A lone phenylalanine, set on a strand near a helix bearing valine, isoleucine and alanine, was the most distinctive residue of this site on pyruvate kinase from Bacteroidota. The binder was a nanobody (VHH) of 125 residues. Every structure and outcome described here reflected how a predictive model saw the interface, and none was measured in a laboratory.

Target sequence, possibly a single domain of the protein: MRQLQIGDKMYNVKQKGFNDFMRYSFSEVVELTKTLAVLKNGVRLINQPRTSFVEPIGYSVNKDKGTHWHLMTVDVIRKAQIENEKIAIHDWFEQKTFSLEEKRAIYKAFKISATEKIAALEAIK

Starting nanobody: QVQLVESGGGVVQPGRSLRLSCAASGSISSLDFMGWYRQAPGKQRELVASILTNNGDKNYADSVKGRFTISRDNSKNTMYLQMNSLKPEDTAVYYCYALQIDDDDFGIAGFRTYWGQGTQVTVSS

Predicted starting complex, target first:
């Protein structure tokens, strides 16, 4: 791993909740001290090039050795979009109160349709 | 607010080359990721090539490695896809794509995505 520079884009990933969702957080290096890189979100990373090149550990948060951030890659952006969408959908359903009429509509749309789709697939095979 | 406009599509014979252009305008300094997707008839939209705006890190789909090259001209705010040794399998609508990762202040910040209108590439005898 290389020493962090101002403008480096970083990510952290944590398992969110009971459903094994992976929450991605992003930030950017905005300040360097002698030993630390400071992210826009206030996180302070140990910026020790020769002590930070153990893959897949990443850059340790100062005074929190169990938390790591990593340099952003193209691959991570795609993974993060998928996971954040799952979390947003889940959270929307958890917070919405459905009327009985809405529940009937959802039940008809998904339970009956899934049954019909399964029956159609079985008829082909 | 970002607008993307593609050009350079057309009909070519197998083995020939095309160069796609994507002109970007608006708040382009905030973009984190740019790239090209394609969608062939009956297939899902797939990432073809991409670039991180902060460091120029690039990635390619396996099916196009060694044949396609993504590049940017920052003076013209234009991204290019050089497509060499074209095959019939490359026939698709090609979309310019850009992504902004929203502020980390809210923790749920999603991605703002921007798409061009698409340009048709047809490779046939």
């Amino acid at each position: 791993m290389r020493q962090l520079q101002i403008g480096d884009k970083m990510y952290n990933v944590k398992q969110k909740g009971f459903n094994d969702f992976m929450r991605y957080s992003f930030s950017e290096v905005v300040e360097l001290t002698k030993t630390l890189a400071v992210l826009k979100n206030g996180v302070r990373l140990i910026n020790q090039p020769r002590t930070s090149f153990v893959e897949p550990i990443g850059y340790s948060v100062n005074k929190d050795k169990g938390t790591h951030w990593h340099l952003m890659t193209v691959d991570v952006i795609r993974k993060a979009q998928i996971e954040n969408e799952k979390i947003a959908i889940h959270d929307w359903f958890e917070q919405k109160t459905f009327s009985l009429e809405e529940k009937r509509a959802i039940y008809k749309a998904f339970k009956i349709s899934a049954t019909e789709k399964i029956a159609a697939l079985e008829a082909i095979k | 607010q970002v607008q993307l406009v593609e050009s350079g599509g057309g009909v070519v014979q197998p083995g020939r080359s095309l160069r796609l252009s994507c002109a970007a305008s608006g708040s382009i300094s905030s973009l984190d990721f740019m790239g090209w997707y394609r969608q062939a008839p009956g297939k899902q939209r797939e990432l073809v090539a991409s670039i991180l705006t902060n460091n120029g890190d690039k990635n390619y789909a396996d099916s196009v490695k060694g044949r396609f090259t993504i590049s940017r001209d920052n003076s013209k705010n234009t991204m290019y896809l050089q497509m060499n040794s074209l095959k019939p399998e490359d026939t698709a609508v090609y979309y310019c794509y850009a992504l902004q990762i929203d502020d980390d202040d809210f923790g749920i910040a999603g991605f703002r995505t921007y798409w061009g209108q698409g340009t048709q590439v047809t490779v046939s005898s």

Residues were numbered sequentially along each chain, without an antibody numbering scheme. All mutations were in the binder, and each variant was built from and compared with the baseline, the best design up to that point. The first baseline was the starting nanobody, which could not be placed on the target with confidence.

Variant 1 changed L to F at position 99 and F to L at position 111, both in CDR3, and predicted binding was weaker. The mutations traded an aliphatic and an aromatic side chain within the loop. Neither design had a reliable placement, so contacts could not explain the decline.

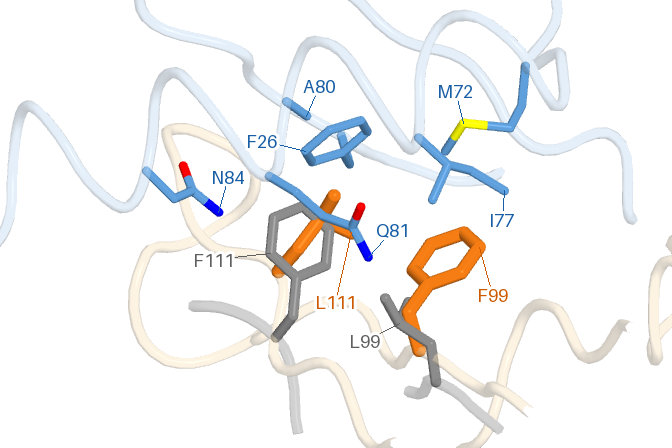
L to F at position 99 and F to L at position 111 near target F26, I77 and A80, with old side chains gray, new ones orange and target residues blue. In every panel, a dashed line is a polar contact in that particular model; the description keeps to bonds found in a majority of the models.

Variant 2 combined L to P at position 31 in CDR1, T to N at position 53 and N to M at position 54 in CDR2, and I to F at position 101 in CDR3. The calculation disfavored it. The placement remained uncertain and offered no structural explanation.

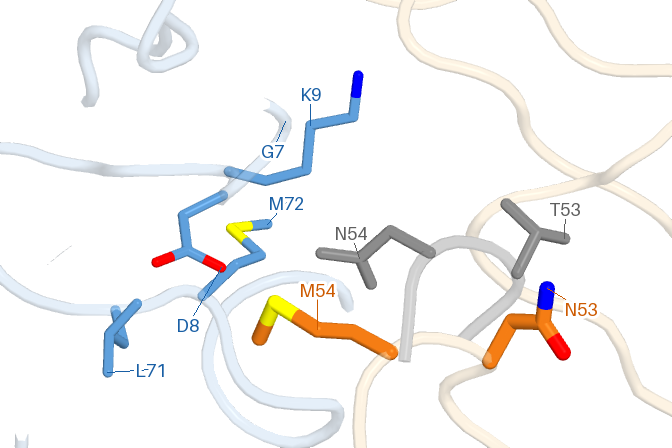
T to N at position 53 and N to M at position 54, near target D8, K9 and M72.

Variant 3 changed F to L at position 33 in CDR1 and D to N at position 103 in CDR3. Predicted binding was far stronger, and this became the baseline. A definite pose emerged, with binder L33 against target V74 and I77, and binder N103 against target F26. Leucine may have fitted the hydrophobic helix face better than a bulky ring, and a neutral amide may have suited the target's phenylalanine better than a carboxylate. Because the mutations arrived together, neither could take sole credit.

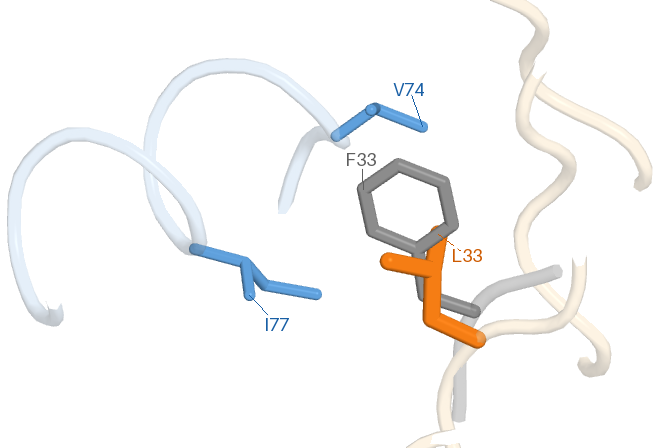
F to L at position 33, beside target V74 and I77.

In variant 4, L to Q at position 52 and F to N at position 111 made predicted binding far weaker. In the baseline, binder L52 in CDR2 had rested on target M72, T73 and V74, while binder F111 lay against target A80 and Q81. With polar amides at both positions, the pose was no longer reliable, plausibly because hydrophobic cover was removed at two places along the helix.

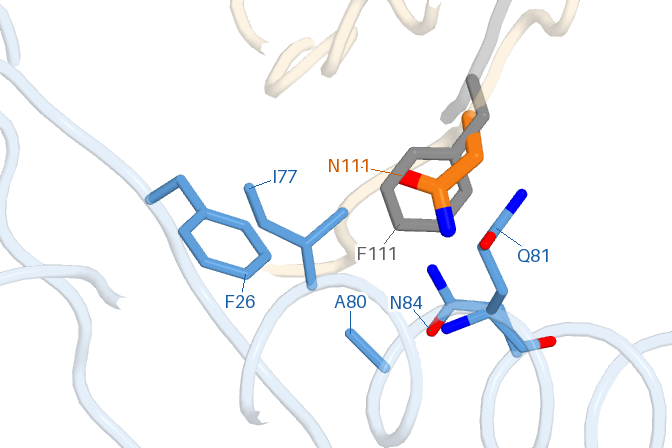
F to N at position 111, near target A80, Q81 and N84.

Variant 5 carried L to F at position 31, L to K at position 52, L to F at position 99 and I to H at position 101. It was heavily disfavored by the calculation and could not be placed confidently. Binder L31 had only grazed target K9, but binder L99 had pressed on target I77, and binder I101 on target F26, M72 and I77. A charge at 52, extra bulk at 99 or polarity at 101 could each have disturbed this nonpolar cluster.

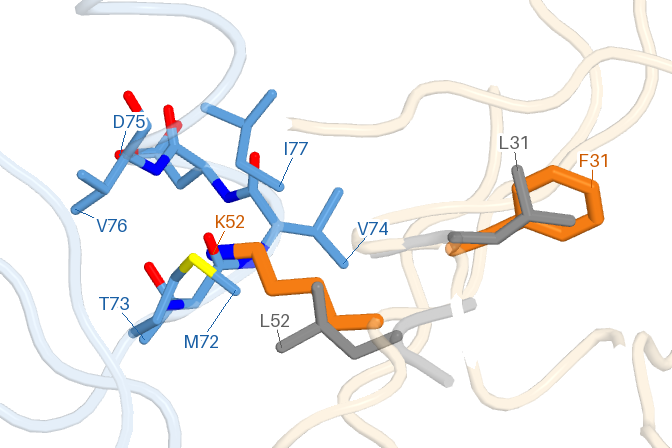
L to K at position 52 and L to F at position 31, laid onto the earlier design's pose near target M72 through I77.

Variant 6 introduced N to Q at position 54, N to R at position 103, G to N at position 107 and F to V at position 111. Predicted binding was much weaker, with no dependable pose. Binder N54 had leaned on target K9, and binder G107 had skimmed the target strand from R23 to S25. Arginine may have been too long beside target F26, or valine too short to cover target A80 and Q81.

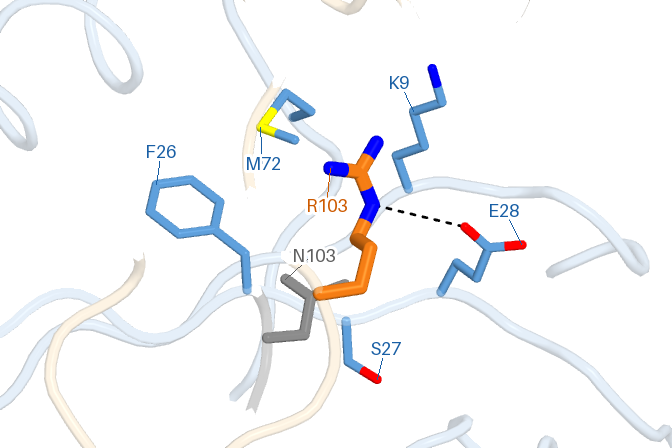
N to R at position 103, near target F26, S27 and E28.

Variant 7 changed L to V at position 33, S to T at position 50, N to Y at position 55 and F to M at position 111. The calculation strongly disfavored it. Binder V33 lost target V74 and scarcely reached I77. Binder T50 and Y55 made only glancing contacts, like their predecessors, while M111 kept target A80 and Q81 and added F26. The shortened side chain at 33 was thus the likeliest cause, though it was not tested alone.

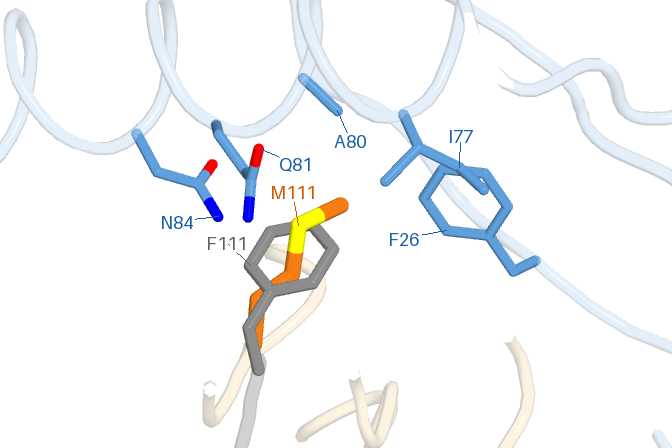
F to M at position 111, near target F26, A80 and Q81.

Variant 8 altered CDR3 with I to L at position 101, G to S at position 107, I to S at position 108 and F to Q at position 111. Predicted binding fell sharply. Binder L101 kept the partners of isoleucine, but both serines sat clear of the target, removing the packing of binder 108 on target R23, and binder Q111 only brushed the helix. The nanobody shifted, so that its L99 left target I77 and its A109 lost target F26 and a backbone hydrogen bond with Y24. A new hydrogen bond from binder N59 to target D75 apparently could not compensate.

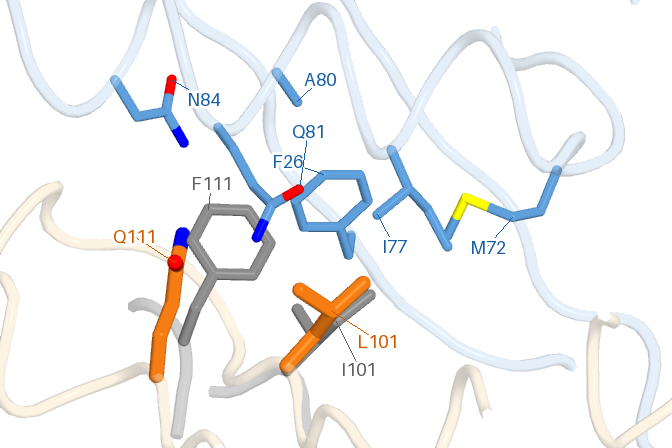
I to L at position 101 and F to Q at position 111, near target F26, I77 and Q81.

Variant 9 changed F to G at position 106 and A to P at position 109. It was favored by the calculation and became the baseline. Binder F106 had lacked a steady partner, whereas glycine lightly touched target R23. Proline, which has no backbone NH, gave up alanine's hydrogen bond with target Y24 and packed against that residue instead, keeping the contact with target F26 and the backbone hydrogen bond to target N84. Its ring may also have stiffened the loop, although the glycine's share could not be separated.

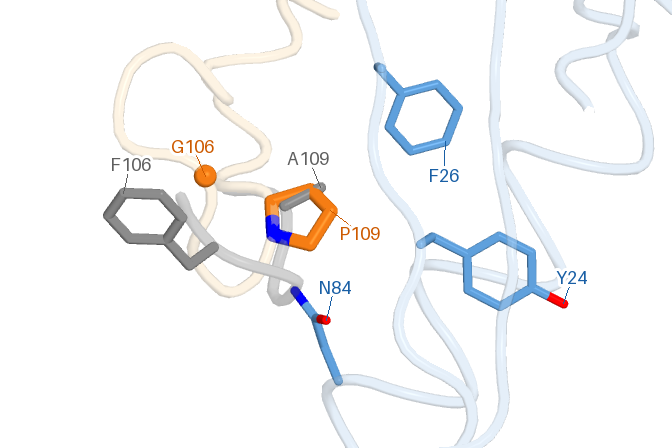
A to P at position 109 and F to G at position 106, with target Y24, F26 and N84.

Variant 10 brought D to Q at position 32, L to M at position 33, I to M at position 101 and I to E at position 108. Predicted binding was far weaker, and the placement became uncertain. Binder D32 had formed a salt bridge with target K9, which neutral glutamine could not reproduce, and glutamate put a charge where binder I108 had met target I87. The flexible methionines may also have fitted less snugly around target I77.

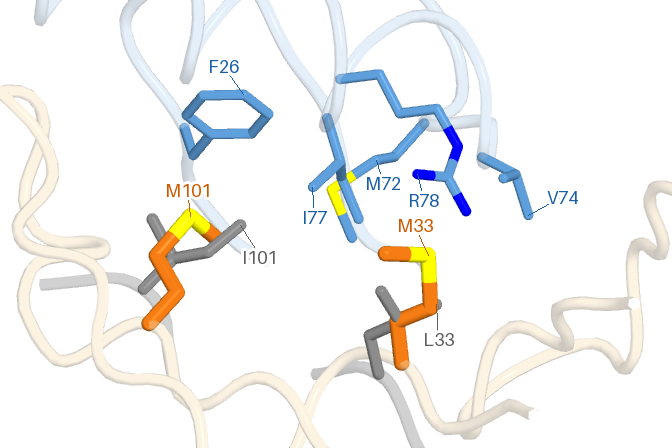
L to M at position 33 and I to M at position 101, near target F26, V74 and I77.

In variant 11, D to E at position 104 and G to T at position 110 left predicted binding essentially unchanged, so the baseline stayed. The longer glutamate turned a faint contact with target K40 into a salt bridge, while binder position 110 had no steady partner in either form. The bridge may have added little because water competes well for charges at the rim of an interface.

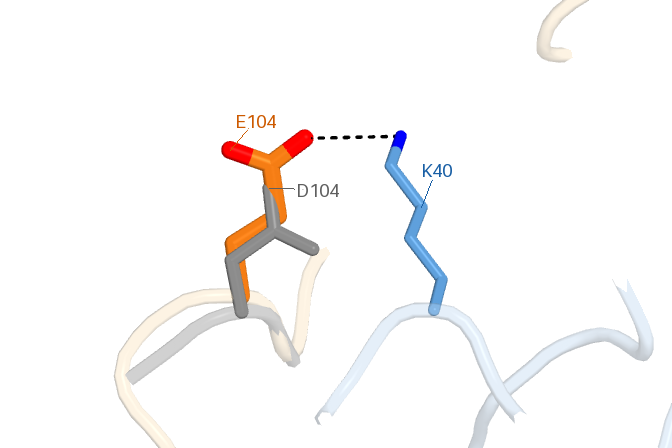
D to E at position 104, beside target K40.

Variant 12 combined L to Y at position 31, L to S at position 52, N to S at position 59 and P to E at position 109. It was strongly disfavored by the calculation. Binder S59 still lay against target V74, but binder S52 kept only a trace of leucine's packing, and Y31 and E109 had no stable contacts. The pose moved, gaining contacts with target R78, V74 and the F26 backbone while losing interactions made by binder D32, N103 and I108. Removing nonpolar side chains at 52 and 109 probably loosened both the helix and strand sides of the interface.

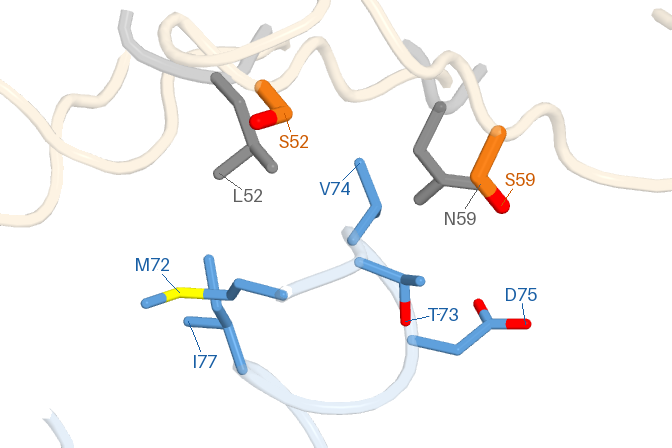
L to S at position 52 and N to S at position 59, near target M72, V74 and D75.

Variant 13 changed D to I at position 105 and I to L at position 108. The calculation showed no clear preference, and the baseline was retained. Binder position 105 remained without a steady partner. Binder L108 kept target I87 and also reached R23, an extra contact that brought no evident gain.

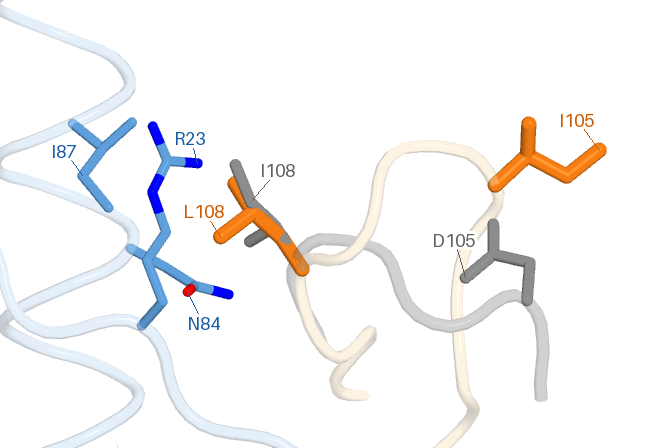
I to L at position 108 and D to I at position 105, with target R23, N84 and I87.

With D to H at position 57 and N to I at position 103, variant 14 had much weaker predicted binding. Binder position 57 touched the target only lightly before and after. Binder N103, however, had both packed against target F26 and hydrogen bonded to its backbone, whereas isoleucine merely grazed target F26 and S27. Loss of the amide was the more plausible explanation.

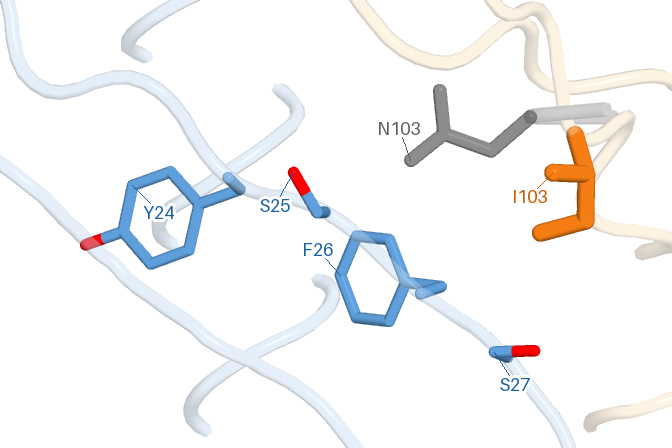
N to I at position 103, beside target S25, F26 and S27.

Variant 15 carried D to N at position 32, S to D at position 50, N to D at position 54 and N to L at position 103. Predicted binding was weaker. Binder N32 lost the salt bridge to target K9, and binder L103 packed against target F26 without the hydrogen bond. Binder D50 still only skimmed target V74. New hydrogen bonds from binder D54 and N55 to the backbones of target K9 and M72, respectively, and closer packing by binder D57 seemed insufficient to repay the losses.

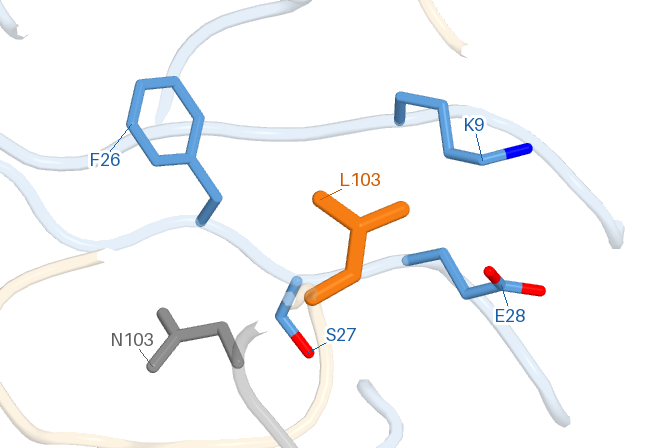
N to L at position 103 near target F26 and S27, with the old binder laid onto the new pose.

Variant 16 combined K to S at position 58, D to I at position 105, G to K at position 107 and I to L at position 108. Predicted binding was stronger, and all four entered the baseline. Binder S58 and I105 gained light contacts with target V74 and N41, respectively, binder L108 spanned target R23 and I87, and binder K107 lost glycine's faint touch on the strand. Since the mutations at 105 and 108 had been neutral in variant 13, the gain appeared to require S58, K107 or both. Their sparse contacts did not explain why.

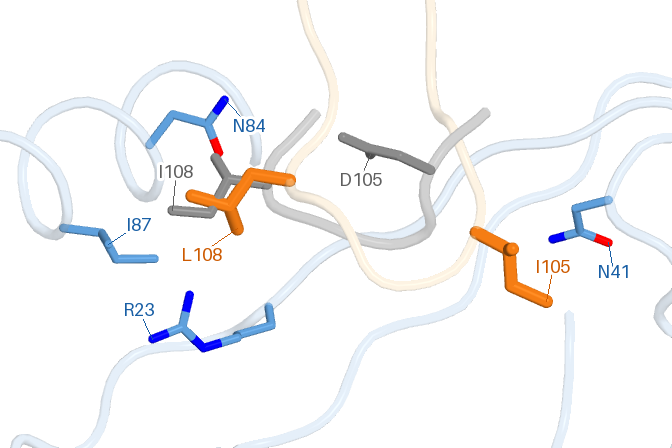
I to L at position 108 and D to I at position 105, with target R23, N41 and I87.

Variant 17 changed L to I at position 31, S to G at position 50, I to V at position 51 and P to S at position 109. The calculation disfavored it. The first three positions made only marginal contacts. Binder S109 kept target F26 and the hydrogen bond to N84 but lost Y24, suggesting that the proline ring mattered. Binder D32 and N103 also lost packing against target K9 and S25, respectively, although binder L108 gained target N84.

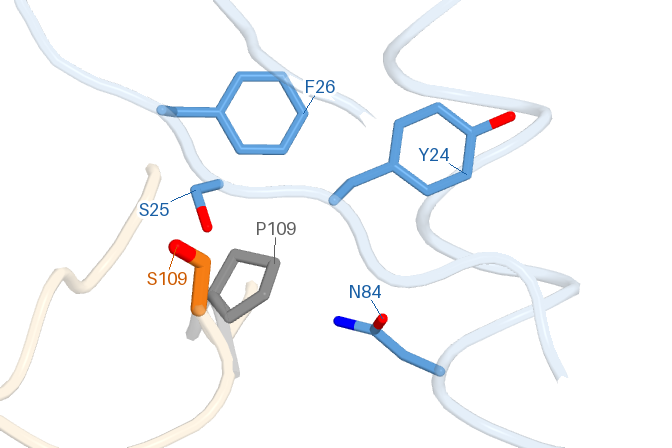
P to S at position 109, near target Y24, F26 and N84.

Variant 18 changed I to V at position 28 in CDR1 and Q to E at position 100 in CDR3. Predicted binding held about level, and neither mutation was kept. Both positions lacked steady target contacts before and after, which was consistent with their tolerance.

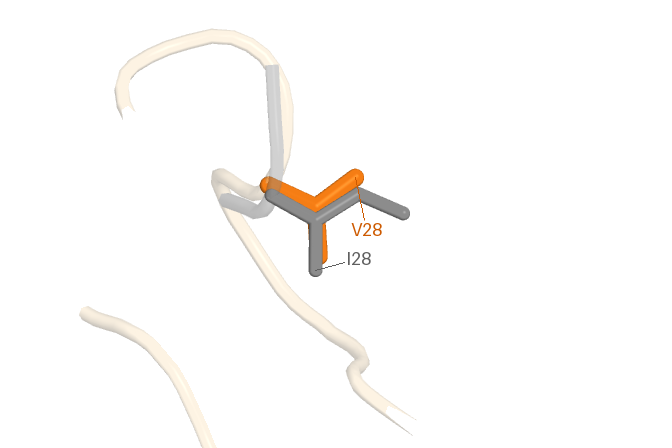
I to V at position 28, with no target residue close enough to be drawn.

The best design overall was variant 16, with far stronger predicted binding than the starting nanobody and an interface modelled with moderate confidence. It carried L33 and N103 from variant 3, G106 and P109 from variant 9, and its own S58, I105, K107 and L108.

Final nanobody: QVQLVESGGGVVQPGRSLRLSCAASGSISSLDLMGWYRQAPGKQRELVASILTNNGDSNYADSVKGRFTISRDNSKNTMYLQMNSLKPEDTAVYYCYALQIDNDIGKLPGFRTYWGQGTQVTVSS

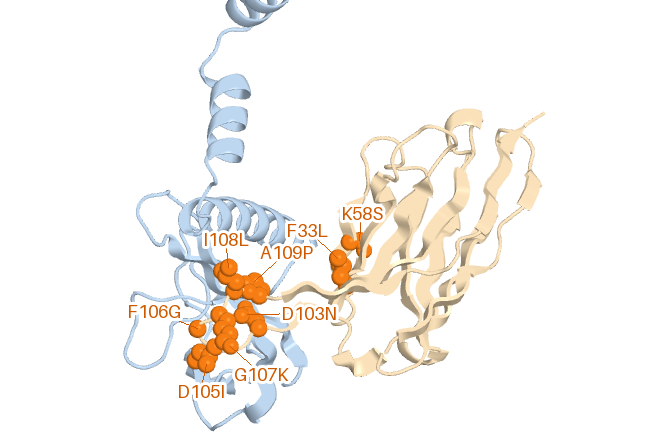
The whole final complex, with the target pale blue, the binder pale orange and side chains that differ from the start as orange spheres.

Taken together, the predictions favored hydrophobic cover for the target's helix and neighbouring strand. Aliphatic binder residues L33, L52, L99 and I101 covered the patch around target V74, I77 and F26. Binder F111 lay on target A80 and Q81, binder L108 on target R23 and I87, and binder P109 on target Y24 and F26, with its backbone bonded to target N84.

The favored polar residues had specific partners: binder N103 bonded to the backbone of target F26, binder D32 paired with target K9 alongside binder N54, and binder D57 and N59 bonded to the target's V74 backbone and D75, respectively. Although mutations always came in groups, the calculation pointed away from polar or charged replacements in the hydrophobic set, a shorter side chain at 33, and loss of the acid at 32, the amide at 103 or the proline at 109.